# Designing a nanobody against a Flavobacterium zinc ribbon protein

The target is a putative zinc ribbon domain-containing protein from Flavobacterium.

Target sequence: MENKILCQSCGMPLDTEAVKGTEKNGLKNNEYCKYCYENGAFKDSNMNLDEMRNNVKNQMKKLELHENAIQKAVNILPMLKRWKS

Starting nanobody, numbered sequentially along the chain: EVQLVESGGGVVQPGRSLRLSCAASGFTLSNNLMHWVRQAPGKGLEWIGYILRSGKTNYNPSLKSLVTISRDDSTNTLYLQMNSLRAEDTAIYYCAKHGSYFFYGDETDFLGYWGKGTLVTVSS

The two are predicted to dock like this:
């Protein structure tokens, strides 16, 4: 598995054009996924980092993914462009 | 080495049932989130459903009444039972091992390893 480009909001891999978010003119965005970013804006612009941590954690727990994968996904979030201070 | 080999496809008449198998090697099925996915000719990928490590299942709402996913841990084999088949169910059927990330509902974008697929043709 090669290095993947990650959504800079939630850490989701951007493997295909289908997962990428869109700009206002409809062009694909290479930094954010469609679940976070559409039509040039974040779908939940009021979400903070702690809420994103909880969302990622809860979604991965529902899928019964292993704790080390959950910890890795949650721990990368502060490093992403959206959340860097 | 992770390998997934689907089997059980073929030509079936409308209204009949078919069970597909997915033999896994290189990893333990019951320790992984596993999916079934299909691709009809000329169409995009369609997620069918998954089975969690606990054995709980979840299905594409449009297919929920027609399909059942199960697994046999002693043979490390995943199954897809399909009932009341129609011509629109003609597709290549794949099993897939989930990658290391979460899933929002467009369910095919983050699947890690895929099998080669098995063709199901529903034809009178």
């Amino acid at each position: 598995m090669e290095n993947k480009i990650l959504c800079q909001s939630c850490g989701m891999p951007l493997d295909t054009e289908a997962v990428k978010g869109t700009e206002k003119n409809g062009l694909k965005n290479n930094e954010y996924c469609k679940y976070c970013y559409e039509n040039g804006a974040f779908k939940d612009s009021n979400m903070n980092l702690d809420e994103m941590r909880n969302n990622v954690k809860n979604q991965m727990k529902k899928l019964e993914l292993h704790e080390n994968a959950i910890q890795k996904a949650v721990n990368i979030l502060p490093m992403l462009k959206r959340w860097k201070s | 080495e992770v390998q997934l080999v689907e089997s059980g496809g073929g030509v079936v008449q409308p209204g009949r049932s078919l069970r597909l198998s997915c033999a896994a090697s290189g990893f333990t099925l019951s320790n992984n989130l596993m999916h079934w996915v299909r691709q009809a000719p000329g169409k995009g990928l369609e997620w069918i459903g998954y089975i969690l490590r606990s054995g709980k299942t979840n299905y594409n709402p449009s297919l929920k009444s027609l399909v059942t996913i199960s697994r046999d841990d002693s043979t490390n084999t995943l199954y897809l039972q399909m009932n009341s088949l129609r011509a629109e169910d003609t597709a290549i059927y794949y099993c897939a091992k989930h990658g290391s990330y979460f899933f929002y509902g467009d369910e095919t974008d983050f699947l890690g390893y895929w099998g080669k697929g098995t063709l199901v043709t529903v034809s009178s």

All structures and outcomes here are computed predictions, and none has been tested in the laboratory.

## Round 1: N31T/L52G

The predicted effect is strongly negative, and the starting design remains the current lead. In that design, the binder's Asn31 in CDR1 makes a backbone hydrogen bond to target His66, while Leu52 in CDR2 rests against target Leu63 and Glu64. The variant has no reliable placement. Glycine removes a packing side chain and may loosen the loop, although the threonine could share the blame.

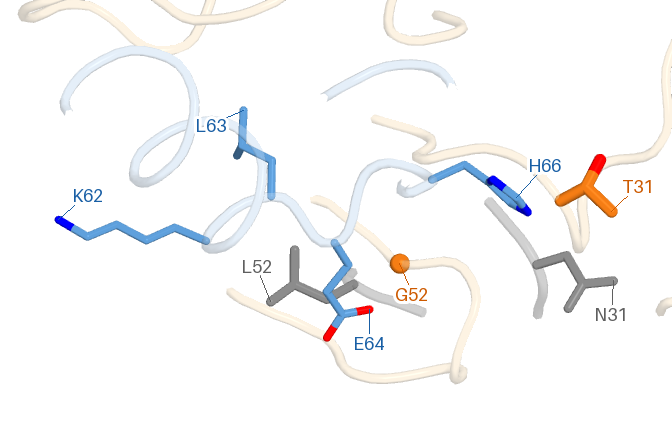
L52G and N31T near target Leu63, Glu64 and His66, with old side chains gray, new ones orange and target residues blue. The close-ups each come from a single predicted structure, whose polar contacts are dashed; the text counts only contacts that most of the models share.

## Round 2: R53F/Y104V

This pair also has a strongly negative predicted effect and is dropped. Binder Arg53 hydrogen-bonds with target Glu64 and lies against His66; binder Tyr104, in CDR3, touches target Met12 and Tyr35. Phenylalanine lacks arginine's side-chain donors, and valine lacks tyrosine's reach. Either loss could matter, but the modelled complex is too uncertain to tell.

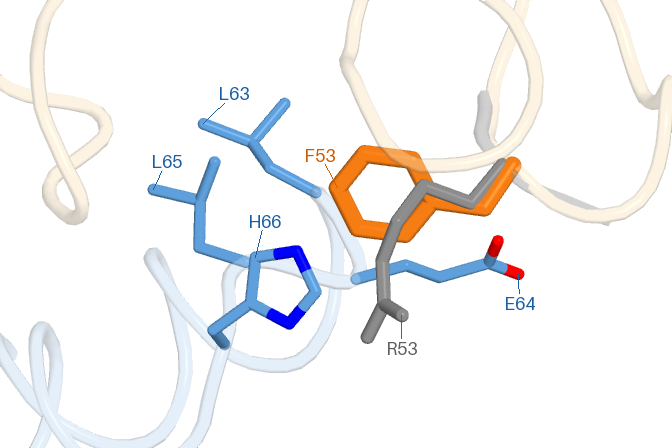
R53F beside target Glu64 and His66, with the variant laid onto the earlier design's pose.

## Round 3: S100D/F103V

The predicted effect is positive, and both swaps enter the current lead. Binder Ser100 only grazes target Met60 and Ala69, whereas aspartate settles against Ala69. At binder position 103, a marginal contact with target Leu63 gives way to valine packing on Met12. Nearby, binder Tyr101 gains target Lys4 and Leu6, though binder Phe102 loses Met12. CDR3 appears to fit more closely, but neither swap can be credited alone.

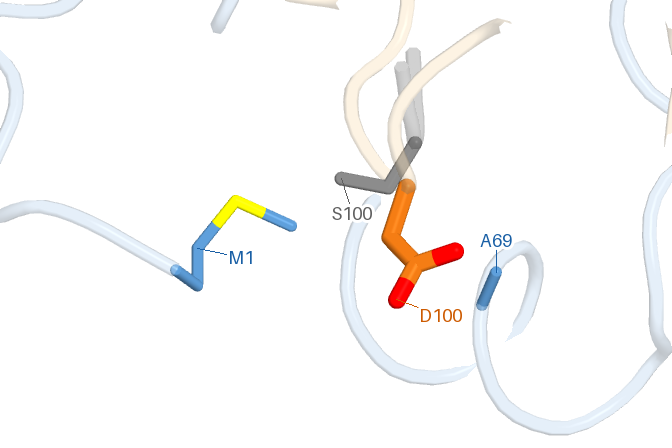
S100D with target Met1 and Ala69.

## Round 4: L33P/D100S/F102Y

Together these swaps have a negative predicted effect, and none is kept. Binder Leu33 spans target Leu63 and Leu65, but proline reaches only Leu65, and the restored serine merely brushes Ala69. Binder Phe102 occupies a largely nonpolar patch formed by target Cys10, Val56, Gln59 and Met60. Tyrosine instead lies on target Met12 and Pro13 and hydrogen-bonds to Asp15. Binder Val103 takes over part of the vacated patch and may be too small for it.

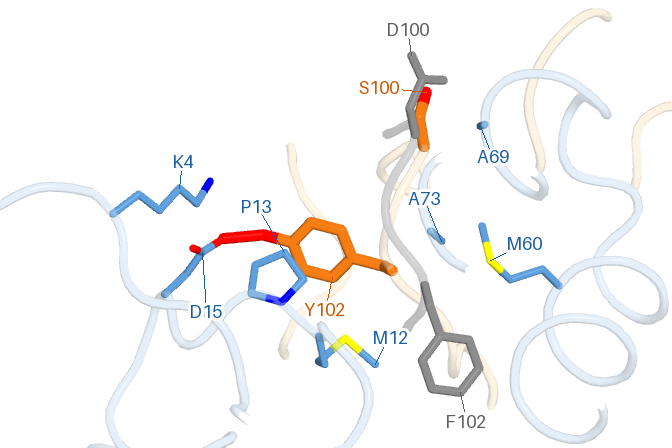
F102Y and D100S with target Met12, Pro13, Asp15 and Ala69.

## Round 5: L33I/F102Y

Again the predicted effect is negative, leaving the current lead unchanged. This time binder Tyr102 keeps phenylalanine's partners. Binder Ile33, branched closer to the backbone than leucine, loses target Leu63, and the binder's His98 and Asp100 lose target Leu65 and Ala69, respectively. Thinner packing is a plausible cause, as is the cost of placing a hydroxyl in nonpolar surroundings.

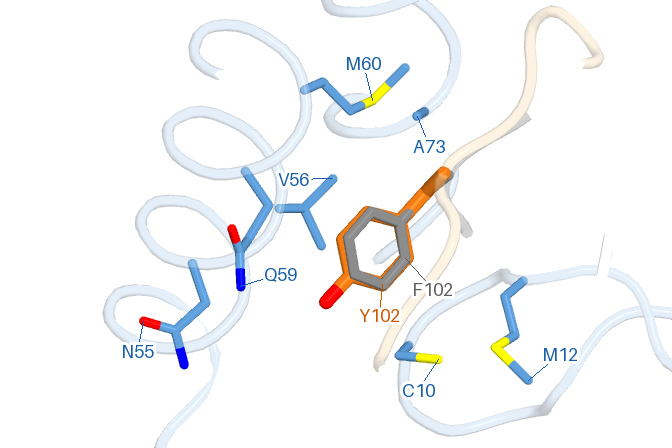
F102Y among target Cys10, Val56, Gln59 and Met60.

## Round 6: D100N/F102Y

The pair is set aside with a negative predicted effect. Binder Asn100 only skims target Ala69 and its neighbours, where aspartate packs steadily. Binder Tyr102 stays on the nonpolar patch, but the adjacent Val103 and Tyr104 both lose target Met12. F102Y is common to rounds 4 to 6, which suggests that it suits this version of the loop poorly, although it has not been tried alone.

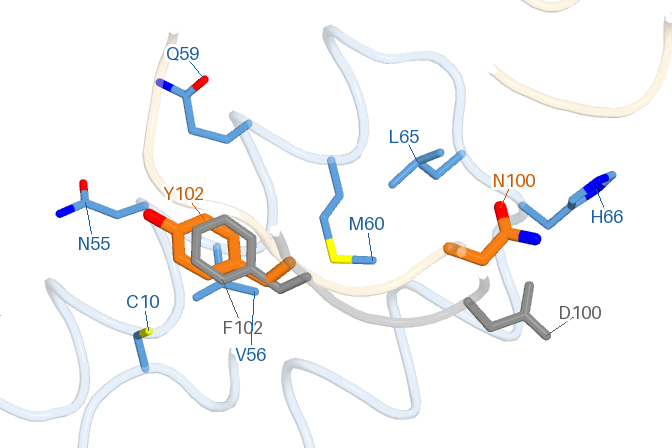
F102Y and D100N with target Val56, Met60, Leu65 and His66.

## Round 7: L33P/E107P

The predicted effect is neutral, so the current lead stands. Binder Pro33 again gives up target Leu63. In CDR3, Pro107 abandons glutamate's salt bridge to target Lys34, its hydrogen bond to Tyr35 and its packing on Val19 and Tyr35. New hydrogen bonds may compensate: binder Tyr104 reaches target Asn55, and binder Asp109 takes over at target Tyr35.

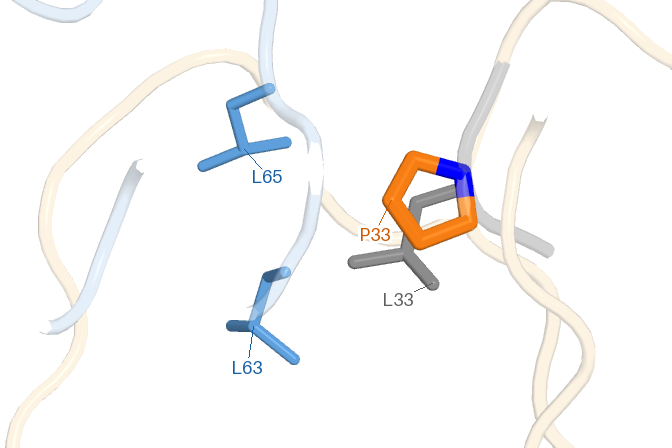
L33P beside target Leu63 and Leu65.

## Round 8: D109M/L111Q

These CDR3 swaps are neutral in predicted effect and are not carried forward. Binder Asp109 hydrogen-bonds to target Thr16 and touches Val19, while methionine finds no lasting partner. Binder Gln111 preserves leucine's contact with target Pro13 and turns packing against Asp15 into a hydrogen bond. The loss and gain may cancel, or both may matter little.

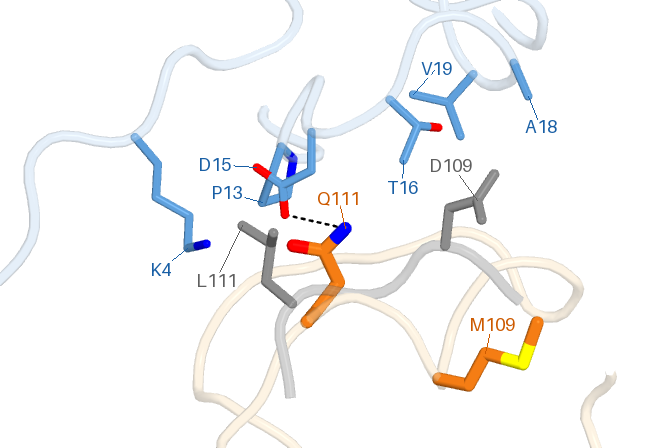
L111Q and D109M near target Pro13, Asp15, Thr16 and Val19.

## Round 9: N31D/V103F/E107P

With a neutral predicted effect, this variant does not displace the current lead. Binder Asp31 keeps the backbone hydrogen bond to target His66 and adds one through its side chain. Binder Phe103 lies on target Leu63 instead of valine's partner Met12, and binder Tyr101 moves toward target Cys10, Gly11 and Met12. Any gains may be offset by the proline, which again forfeits the links to target Lys34 and Tyr35.

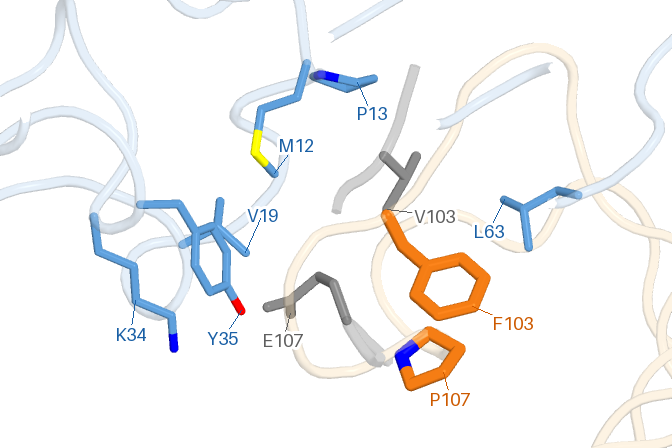
V103F and E107P with target Met12, Lys34, Tyr35 and Leu63.

## Round 10: L52V/S54K/F102I

The predicted effect is negative, and the swaps are discarded. Binder Val52 retains leucine's partners, but Lys54 loses serine's side-chain hydrogen bond to target Glu64 and, despite its charge, forms no salt bridge. Binder Ile102 exchanges target Cys10 for Met12, while binder Leu111 leaves target Pro13 and Asp15. The missing hydrogen bond and the missing aromatic ring are both possible causes.

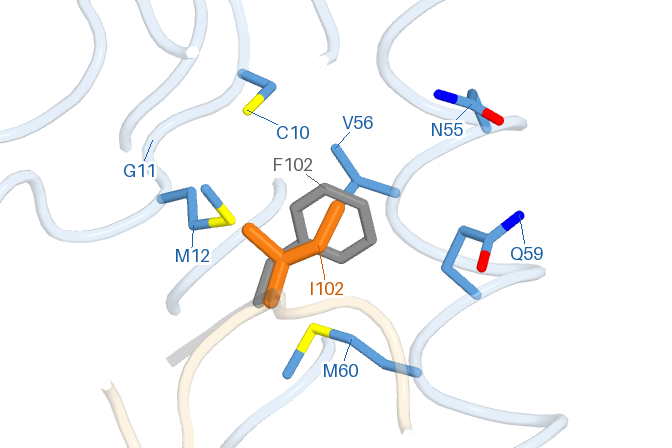
F102I among target Cys10, Met12, Val56 and Met60.

## Round 11: Y101Q/D109F

Here the predicted effect is neutral, and neither swap is adopted. Binder Gln101 holds target Pro13 but loses tyrosine's contacts with Lys4 and Leu6. Binder Phe109 still touches target Val19, without aspartate's hydrogen bond to Thr16. In this pose, those lost contacts appear dispensable.

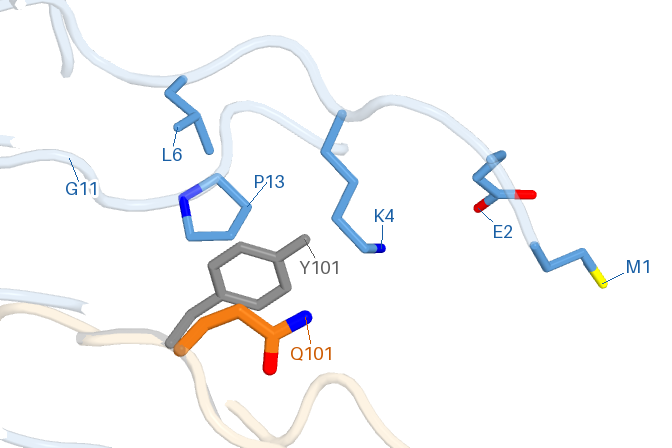
Y101Q near target Lys4, Leu6 and Pro13.

## Round 12: F102Y/V103F

A positive predicted effect makes this variant the current lead. The pose shifts: binder Tyr102 leaves the nonpolar patch to lie on target Pro13 and hydrogen-bond to Asp15. Binder Phe103 moves in, contacting target Cys10, Met12, Val56, Met60 and Ala73, where valine reached only Met12.

The tyrosine makes a similar move in round 4, but with only valine to replace it. Phenylalanine probably covers the patch better, so the benefit seems to depend on the pairing.

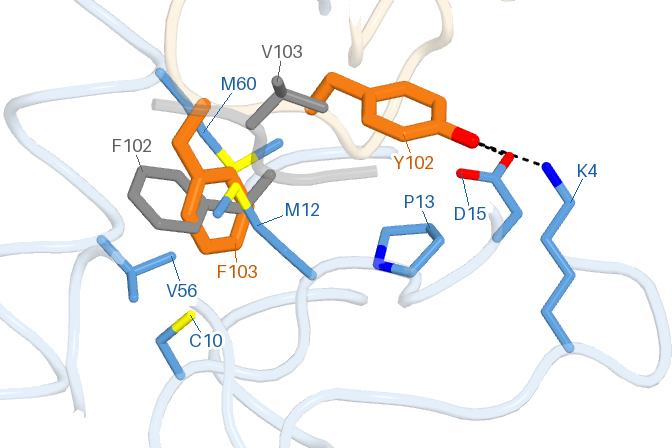
F102Y and V103F with target Cys10, Pro13, Asp15, Val56 and Met60.

## Round 13: S54D/Y102G

The predicted effect is strongly negative, and the current lead is retained. No dependable pose emerges. Aspartate at binder position 54 would put a negative charge beside target Glu64, serine's hydrogen-bond partner. Glycine at 102 removes the side chain that meets target Pro13 and Asp15. Repulsion, lost packing and a floppier CDR3 could all contribute.

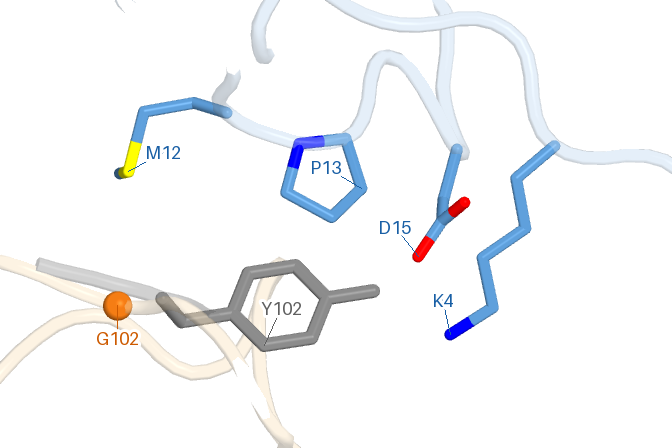
Y102G beside target Met12, Pro13 and Asp15.

## Round 14: Y104K/T108V

This combination has a negative predicted effect and is not adopted. Binder Tyr104 spreads across target Met12, Tyr35 and Gln59, whereas the slimmer lysine keeps only Tyr35. Binder position 108 has no stable target contact as either threonine or valine. Lost ring packing is the visible explanation, though valine might also alter the loop.

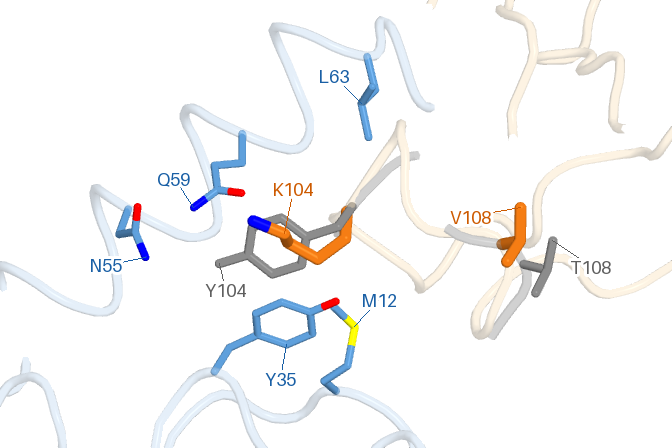
Y104K and T108V with target Met12, Tyr35 and Gln59.

## Round 15: Y104K/T108V/G112D

The predicted effect is positive, and all three swaps join the current lead. The pose shifts, and binder Lys104 now hydrogen-bonds to the backbone of target Tyr35 as well as packing against that residue. Binder Tyr101 bonds to the backbone of target Cys10, and the binder's His98 and Asp100 regain target Leu65 and Ala69. Binder Tyr102 gives up its bond to target Asp15.

Only G112D separates this variant from round 14, so it makes the difference in this background. Yet binder position 112, like 108, has no steady target contact before or after. It may act indirectly by reshaping CDR3, since aspartate allows less backbone freedom than glycine.

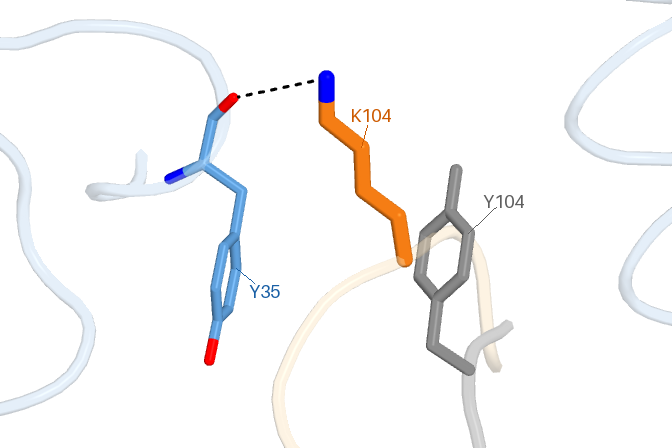
Y104K beside target Tyr35, with the old binder laid onto the new pose.

## Round 16: Y101R/G105P/D106P

A strongly negative predicted effect rules this set out. Binder Tyr101 lies against target Cys10, Gly11, Met12, Pro13 and Ala73; arginine keeps only Pro13 and loses the bond to the Cys10 backbone. Binder Pro105 touches target Tyr35 more firmly than glycine does, but binder Pro106, lacking an amide hydrogen, loses the backbone hydrogen bond to that residue. Both the lost ring and the stiffened loop may be costly.

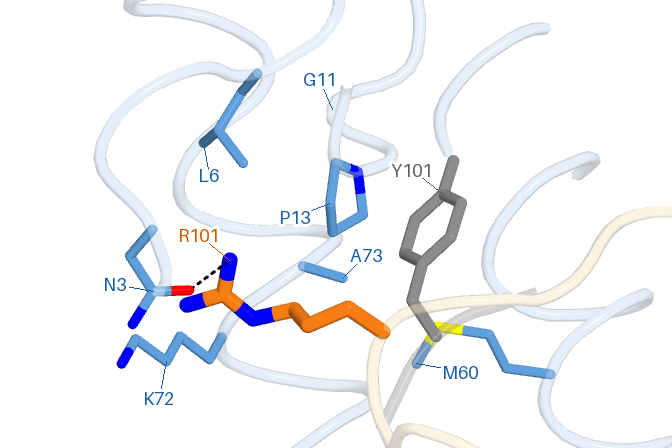
Y101R near target Gly11, Pro13 and Ala73.

## Round 17: Y101K/Y102F

The predicted effect is again strongly negative, and the current lead holds. Of tyrosine's partners, binder Lys101 retains only target Pro13, and its positive charge sits near target Lys4. The pose shifts as binder residue 102, previously on target Gln59 and Leu63, enters the nonpolar patch, and binder Phe103 loses target Met52, Asn55 and Val56. Replacing binder Tyr101 is tolerated in round 11, so the newer pose may depend more on its ring, or a positive charge may be especially unwelcome there.

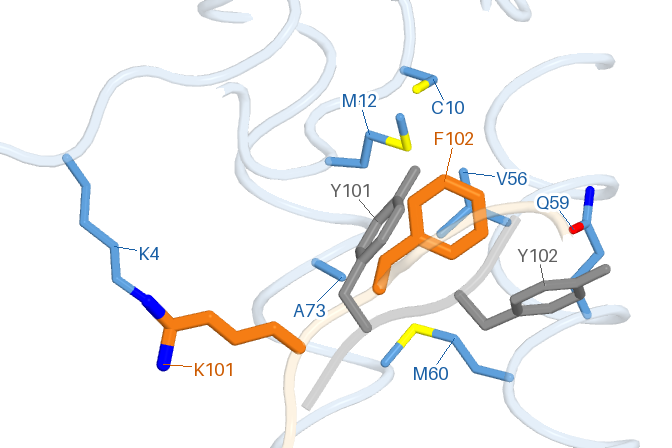
Y101K and Y102F with target Lys4, Cys10, Val56 and Met60.

## The final design

The best design comes from round 15 and differs from the start by S100D/F102Y/Y104K/T108V/G112D. The combined predicted effect is strongly positive, and the interface is modelled with confidence.

Final sequence: EVQLVESGGGVVQPGRSLRLSCAASGFTLSNNLMHWVRQAPGKGLEWIGYILRSGKTNYNPSLKSLVTISRDDSTNTLYLQMNSLRAEDTAIYYCAKHGDYYFKGDEVDFLDYWGKGTLVTVSS

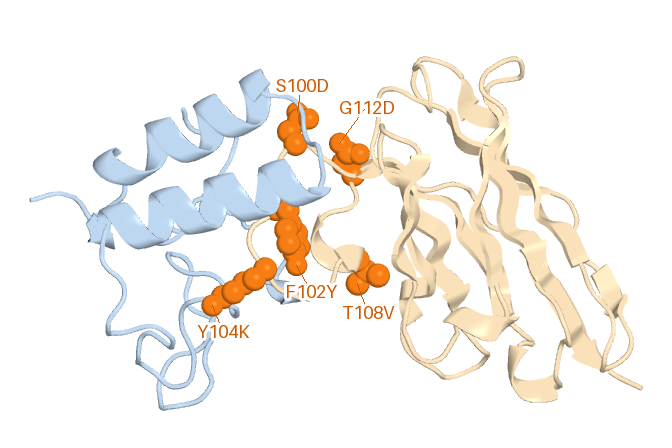
The whole final complex, with the target pale blue, the binder pale orange and side chains that differ from the start as orange spheres.

## What this target wants from a binder

The predictions favor an aromatic stretch in CDR3. Binder Tyr101 covers the target loop from Cys10 to Pro13, binder Tyr102 lies on target Gln59 and Leu63, and binder Phe103 meets target Cys10, Met52, Asn55 and Val56. Every successive lead puts a phenylalanine against target Val56, from either position 102 or 103.

Along the target loop from Leu63 to His66, the favored binder supplies packing through Leu33, Tyr50, Leu52 and His98, and hydrogen bonds through Asn31, Arg53 and Ser54. Nearby, its Asp100 rests on target Ala69. Target Tyr35 takes hydrogen bonds from binder Lys104, Asp106 and Asp109 and packing from Phe110, while Asp109 also pairs with target Lys34. Y104K/T108V is favored only alongside G112D.

The predictions argue against glycine at binder positions 52 or 102, a charged residue at 54, a positive charge at 101, paired prolines at 105 and 106, and replacing Arg53 and Tyr104 together with nonpolar residues. These warnings all come from combined swaps. Because CDR3 readily trades partners, its residues are best judged together and in the pose at hand.